# Antibody contacts with a SnoaL-like domain-containing protein

Target, a SnoaL-like domain-containing protein from Venturiales: MKLAFILSTATFAWATELRPNPKATPNCPGRPVSPAEQLCIFKDFVNLFYIKKDIPTAFQTHVLESYIQHNPNFPSGRQIAQDGLAKYIPPLNITVAKISLSDSTGWVMAKQVTAAQHAEGKGAYTVVVDVFRMDGSCVVEHWDVVQPRPVGASNPLAMLDRQGFGDVVRGCDAKVR

Starting Fv, with VH and VL each numbered sequentially: VH: EVQLVESGGGLVQPGGSLRLSCAASGFTLSSYPMSWVRQAPGKGLEWVSVILEQGFIDYADSVKGRFTISRHNSKNTLYLQMNSLRAEDTAVYYCARNQKGLDVWGQGTTVTVSS VL: DIVMTQSPSFLSASVGDRVTITCRASQGSKYSKVAWYQQKPGKAPKLLIYANSKLHSGVPSRFSGSGSGTEFTLTISSLQPEDFATYYCQQQYVFLSMTFGQGTKLEIK

All structures and binding changes here are computed predictions, unconfirmed by measurement.

## The VL loops and the target helix

The first candidate is VL Ser29Tyr + Ser32Trp + Tyr93Ser. Neither CDR-L1 serine has a lasting contact with the target, while Tyr93 in CDR-L3 lies against target loop residues Asn73, Phe74 and Pro75. If these swaps go ahead, the starting design is predicted to be outperformed, so this candidate becomes the current lead.

In a shifted pose, VL Tyr29 meets target Arg19, Gln79, Ile80 and Asp83 and hydrogen-bonds to Asp83. VL Trp32 grazes target Ile80, and VL Ser93 keeps only Pro75. Tyrosine plausibly suits this helix by offering a ring to the isoleucine and a hydroxyl to the aspartate, though the three swaps share the credit.

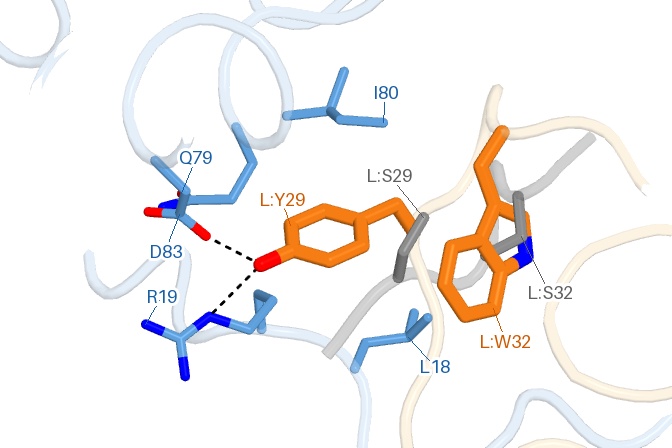
VL Ser29Tyr + Ser32Trp, with the old binder laid onto the new pose, showing old side chains in gray, new ones in orange and target Arg19, Gln79, Ile80 and Asp83 in blue. Throughout, dashed lines are the polar contacts of just the one model drawn; the text counts only contacts that most of the models share.

VL Tyr29Ser + Ser93His + Leu96Gly changes that tyrosine, the serine on target Pro75 and a CDR-L3 leucine on target Ile80. These swaps are expected to render the binder less sticky, and the lead stays. The pose moves, with VL His93 still on Pro75, Ser29 only brushing Ile80 and Gly96 out of steady contact. Uncovering the hydrophobic isoleucine and losing the bond to target Asp83 are the likely costs.

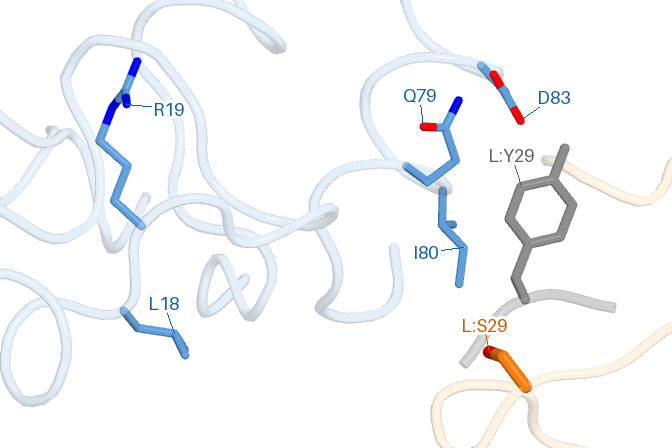
VL Tyr29Ser beside target Arg19, Gln79, Ile80 and Asp83.

## CDR-H2 and the VL loops

In VH Ile57Glu + VL Ser93Asp, the outgoing CDR-H2 isoleucine skims target Tyr88 and the serine rests on target Pro75. Following these swaps, predicted binding is essentially unaltered, and neither is kept. VH Glu57 only grazes target Tyr88 and Ala116, while VL Asp93 stays on Pro75. Neither carboxylate gains a salt bridge, which may explain why so little changes.

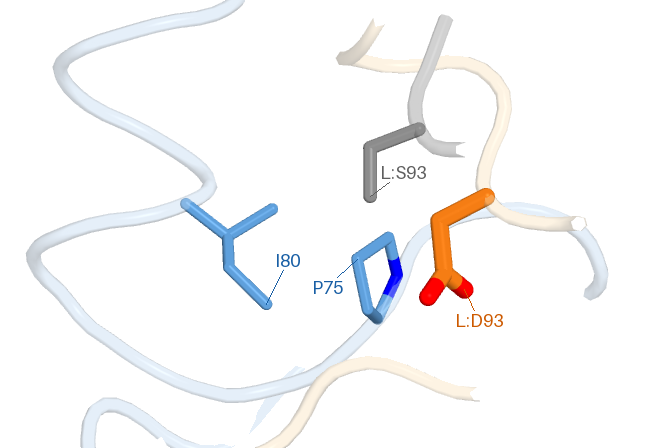
VL Ser93Asp beside target Pro75 and Ile80.

Next comes VH Gln54Tyr + VL Tyr29Asn + VL Trp32Gly. The glutamine lightly touches target Phe74, Thr126 and Val146, and both VL aromatics face target Ile80. Following these swaps, the modelled complex shows impaired binding, so the lead stands. The binder repositions, setting VH Tyr54 against Val146 on a target strand. VL Asn29 keeps Ile80 but lacks the Asp83 bond, and VL Gly32 has no stable partner. The losses at the helix probably outweigh any gain at the strand.

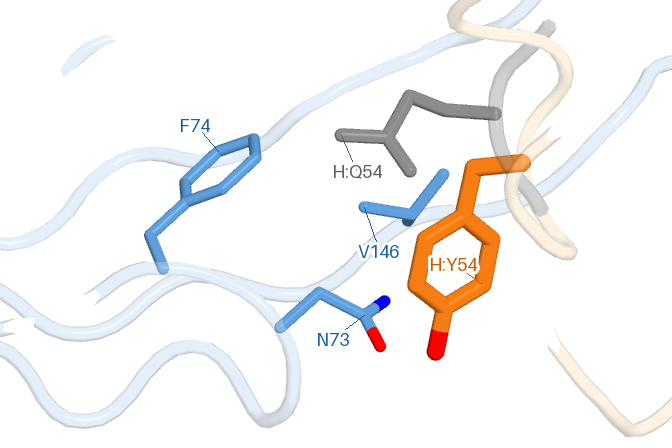
VH Gln54Tyr beside target Asn73, Phe74 and Val146.

VH Asp58Trp + VL Leu96Phe replaces a CDR-H2 aspartate that forms a salt bridge with target Lys87 and touches Tyr88, along with the leucine on target Ile80. If both swaps go ahead, the current lead is expected to be surpassed, and the candidate takes its place.

The pose adjusts, with VH Trp58 against target Phe74 and Tyr88, and VL Phe96 spanning target Ile80, Asp83 and Gly84. VH Gln54 gains a hydrogen bond to target Asn71, while VH Phe56 leaves target Tyr88 and Leu92 for Val146. Broader aromatic packing, including over the space a glycine leaves on the helix, seems to more than repay the lost salt bridge.

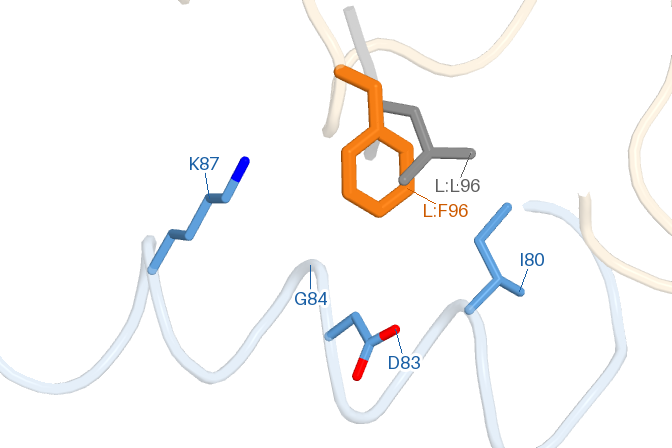
VL Leu96Phe beside target Ile80, Asp83, Gly84 and Lys87.

## The target helix and the loop before it

VL Tyr29Ser + Trp32Ser restores the original CDR-L1 serines. In the current lead both rings lie on target Ile80, and the tyrosine also engages Gln79 and Asp83. The pair is predicted to make the binder less sticky and is set aside. Neither serine holds a contact, and VL Phe96 loses target Asp83, suggesting that short side chains cannot reach the helix from here.

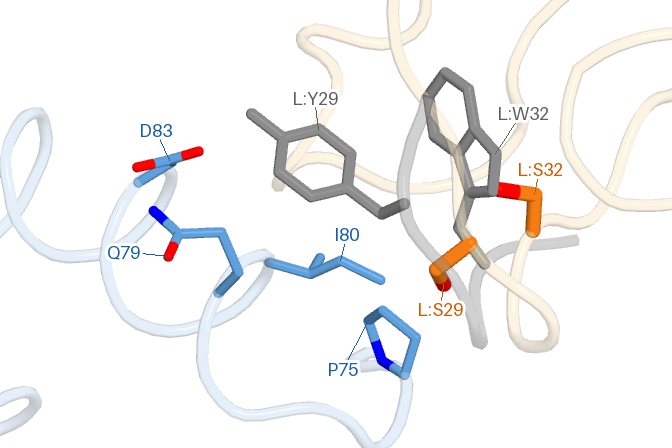
VL Tyr29Ser + Trp32Ser beside target Gln79, Ile80 and Asp83.

VH Pro33Asp + VL Tyr29Met + VL Val94Leu alters a CDR-H1 proline that grazes target Asn73, the tyrosine on the helix and a CDR-L3 valine on target Phe74. Following these swaps, computed binding is greatly reduced, and the lead is retained. The candidate cannot be placed reliably on the target, so contacts offer no explanation.

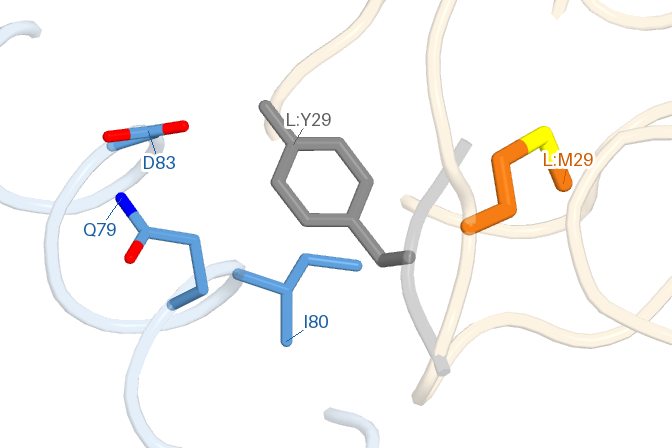
VL Tyr29Met, laid onto the earlier design's pose, beside target Gln79, Ile80 and Asp83.

VL Ser93Ala + Phe96Tyr removes a hydroxyl from a residue skimming target Pro75 and Ile80, and adds one to the ring on target Ile80, Asp83 and Gly84. With these swaps, the complex shows weaker predicted binding, and neither is adopted. VL Ala93 makes the same faint contacts as serine. VL Tyr96 hydrogen-bonds to Asp83, but VL Tyr29 loses its hold on that residue and VL Trp32 loses its packing on Ile80. The two tyrosines may be competing for one carboxylate.

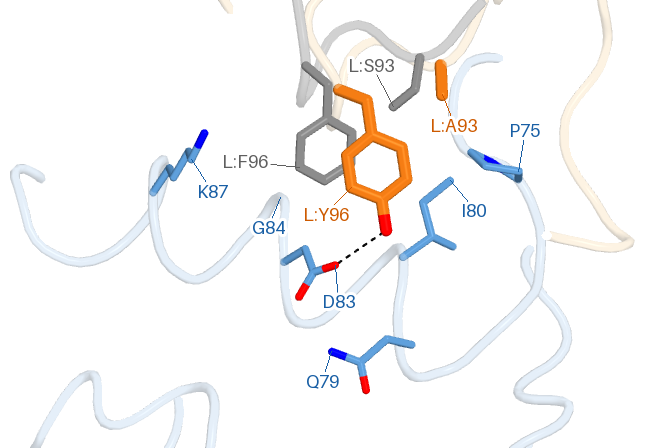
VL Ser93Ala + Phe96Tyr beside target Pro75, Ile80, Asp83 and Gly84.

The next candidate is VH Leu52Gln + VL Tyr31Ser + VL Ser93Tyr. The leucine contacts target Asn73, the CDR-L1 tyrosine covers target Ser66, Ser76 and Gly77, and the serine brushes target Pro75 and Ile80. If these swaps go ahead, the current lead is predicted to remain the better binder.

VH Gln52 keeps Asn73, and VL Tyr93 settles against target Phe74, Pro75 and Ile80, bonding to the Ile80 backbone. VL Ser31 makes only a hydrogen bond to the backbone of target Ser76. Losing the ring that covered the target loops may be the cost, although the more polar VH Gln52 could contribute.

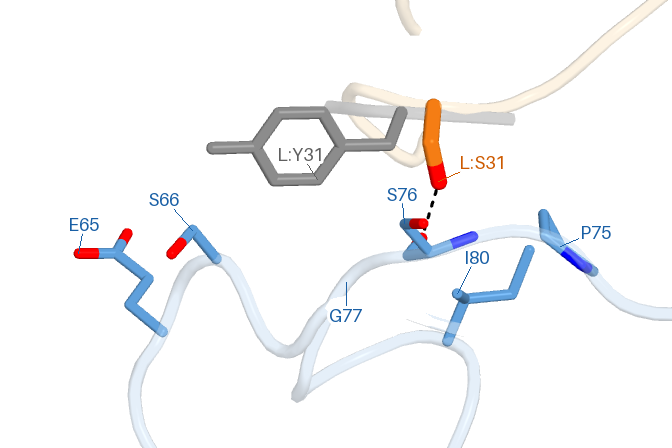
VL Tyr31Ser beside target Ser66, Ser76 and Gly77.

VL Tyr29Ser + Ser93Tyr exchanges the tyrosine on target Gln79, Ile80 and Asp83 with the serine near target Pro75. In the model this renders the binder far less sticky, and the lead holds. VL Ser29 scarcely reaches Ile80, and VL Tyr93 contacts only Pro75, without the backbone bond. A ring in CDR-L3 apparently cannot stand in for the one in CDR-L1.

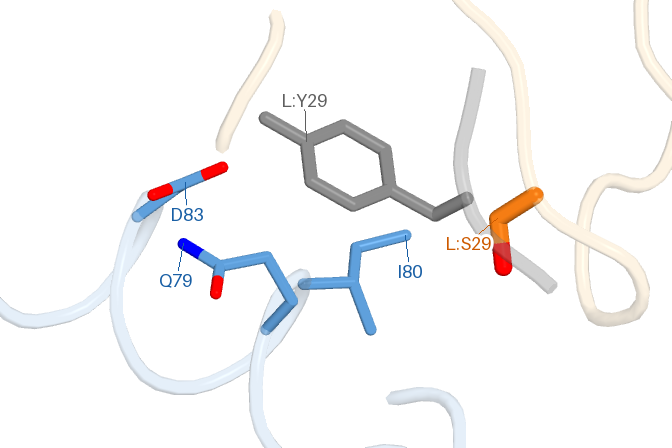
VL Tyr29Ser beside target Gln79, Ile80 and Asp83.

VL Tyr29Asp + Tyr31Ser replaces both CDR-L1 tyrosines, one on the helix and one over target Ser66, Ser76 and Gly77. Following these swaps, predicted binding is sharply reduced, and both are dropped. VL Asp29 just grazes target Ile80, and VL Ser31 only skims Pro75, Ser76 and Ile80. Lost packing is the likely cause, perhaps compounded by a negative charge near target Asp83.

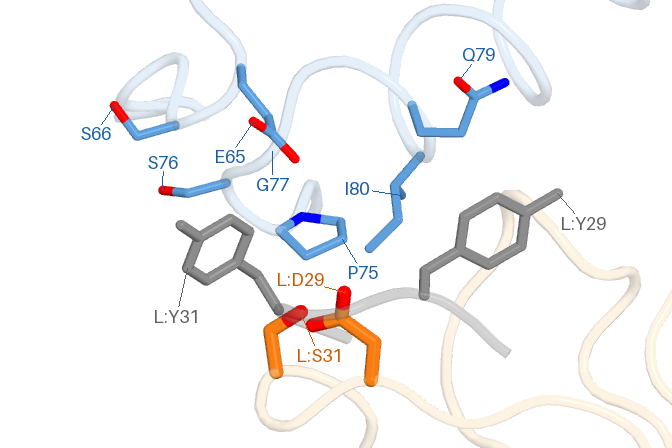
VL Tyr29Asp + Tyr31Ser beside target Ser66, Ser76, Gly77 and Ile80.

## Across the target strand and helix

VH Phe56His + VL Tyr29Leu changes a CDR-H2 ring on target Val128 and Val146, together with the tyrosine bonded to target Asp83. Following these swaps, the modelled complex shows severely impaired binding, leaving the lead in place. No dependable structure emerges, so the loss cannot be traced to particular contacts.

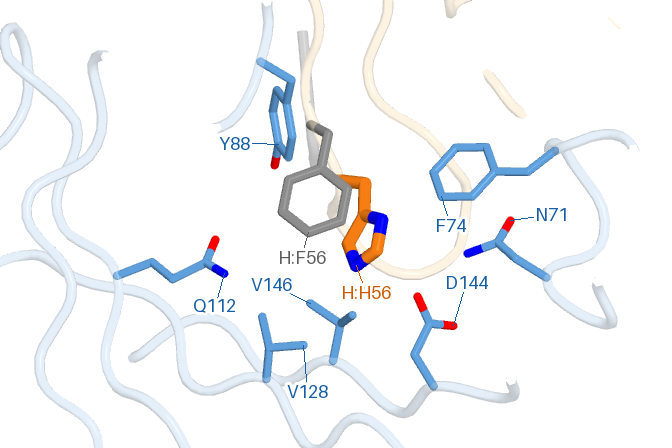
VH Phe56His with target Phe74, Tyr88, Val128 and Val146.

VH Trp58Asp + VL Tyr29Ser reverts the tryptophan on target Phe74 and Tyr88 and the tyrosine on target Gln79, Ile80 and Asp83. If the pair goes ahead, the current lead is expected to remain much the better binder. In a changed pose, VH Asp58 recovers its salt bridge to target Lys87 and hydrogen-bonds to Tyr88. However, VL Ser29 has no lasting contact, and VH Gln54 loses its bonds to target Asn71 and Asp144. The restored charge pair seems a poor trade for the two rings.

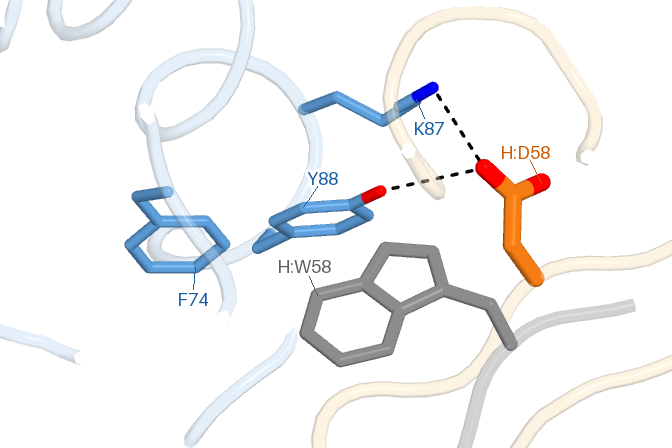
VH Trp58Asp beside target Phe74, Lys87 and Tyr88.

In VH Gln54Ser + VL Ser93Tyr, the outgoing glutamine hydrogen-bonds to target Asn71 and Asp144 and rests on Val146, while the serine lightly touches target Pro75 and Ile80. The swaps are predicted to render the binder stickier, and both are carried forward.

VH Ser54 keeps only Val146. VL Tyr93 lies against target Phe74, Pro75, Ile80 and Gly84 and hydrogen-bonds to the Ile80 backbone. VH Phe56 and VL Phe95 gain target Tyr88, while VH Trp58 and VL Val94 give up Phe74. The tyrosine probably helps by bridging loop and helix, but its other appearances suggest that any benefit depends on the surrounding residues, possibly including VH Ser54.

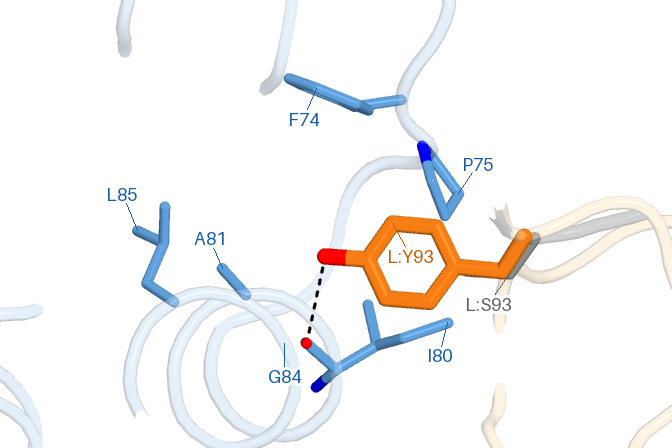
VL Ser93Tyr beside target Phe74, Pro75, Ile80 and Gly84.

## The whole interface

This last candidate is the best overall, with a confidently modelled interface and far better predicted binding than the start. It carries VH Gln54Ser + Asp58Trp and VL Ser29Tyr + Ser32Trp + Leu96Phe, with VL Tyr93 restored.

Final Fv: VH: EVQLVESGGGLVQPGGSLRLSCAASGFTLSSYPMSWVRQAPGKGLEWVSVILESGFIWYADSVKGRFTISRHNSKNTLYLQMNSLRAEDTAVYYCARNQKGLDVWGQGTTVTVSS VL: DIVMTQSPSFLSASVGDRVTITCRASQGYKYWKVAWYQQKPGKAPKLLIYANSKLHSGVPSRFSGSGSGTEFTLTISSLQPEDFATYYCQQQYVFFSMTFGQGTKLEIK

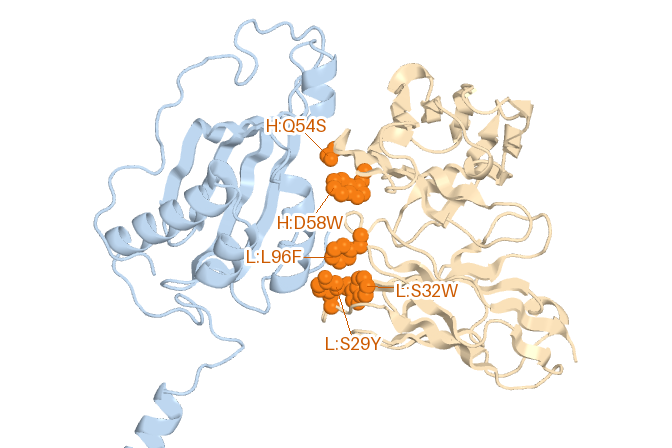
The final complex, with the target in pale blue, the binder in pale orange and side chains that differ from the start as orange spheres.

The predictions favor aromatic side chains along the target helix from Gln79 to Tyr88 and on the loop before it. The clearest preference is for VL Tyr29, covering target Ile80 and bonding to Asp83. Every candidate that replaces it with serine, asparagine, aspartate, methionine or leucine fares worse, although it is never changed alone.

Also favored, again in combination, are VL Trp32 and Phe96 around target Ile80, VL Tyr31 over target Ser66, Ser76 and Gly77, and VL Tyr93 between loop and helix. VH Phe56, VH Trp58 and VL Phe95 gather around target Tyr88, while VH Leu52 and Glu53 hold target Asn73, and a small VH Ser54 suffices at target Val146. The predictions argue against shrinking the CDR-L1 rings, offering target Asp83 a rival hydroxyl from VL position 96, or giving up broad packing for a lone hydrogen bond or salt bridge.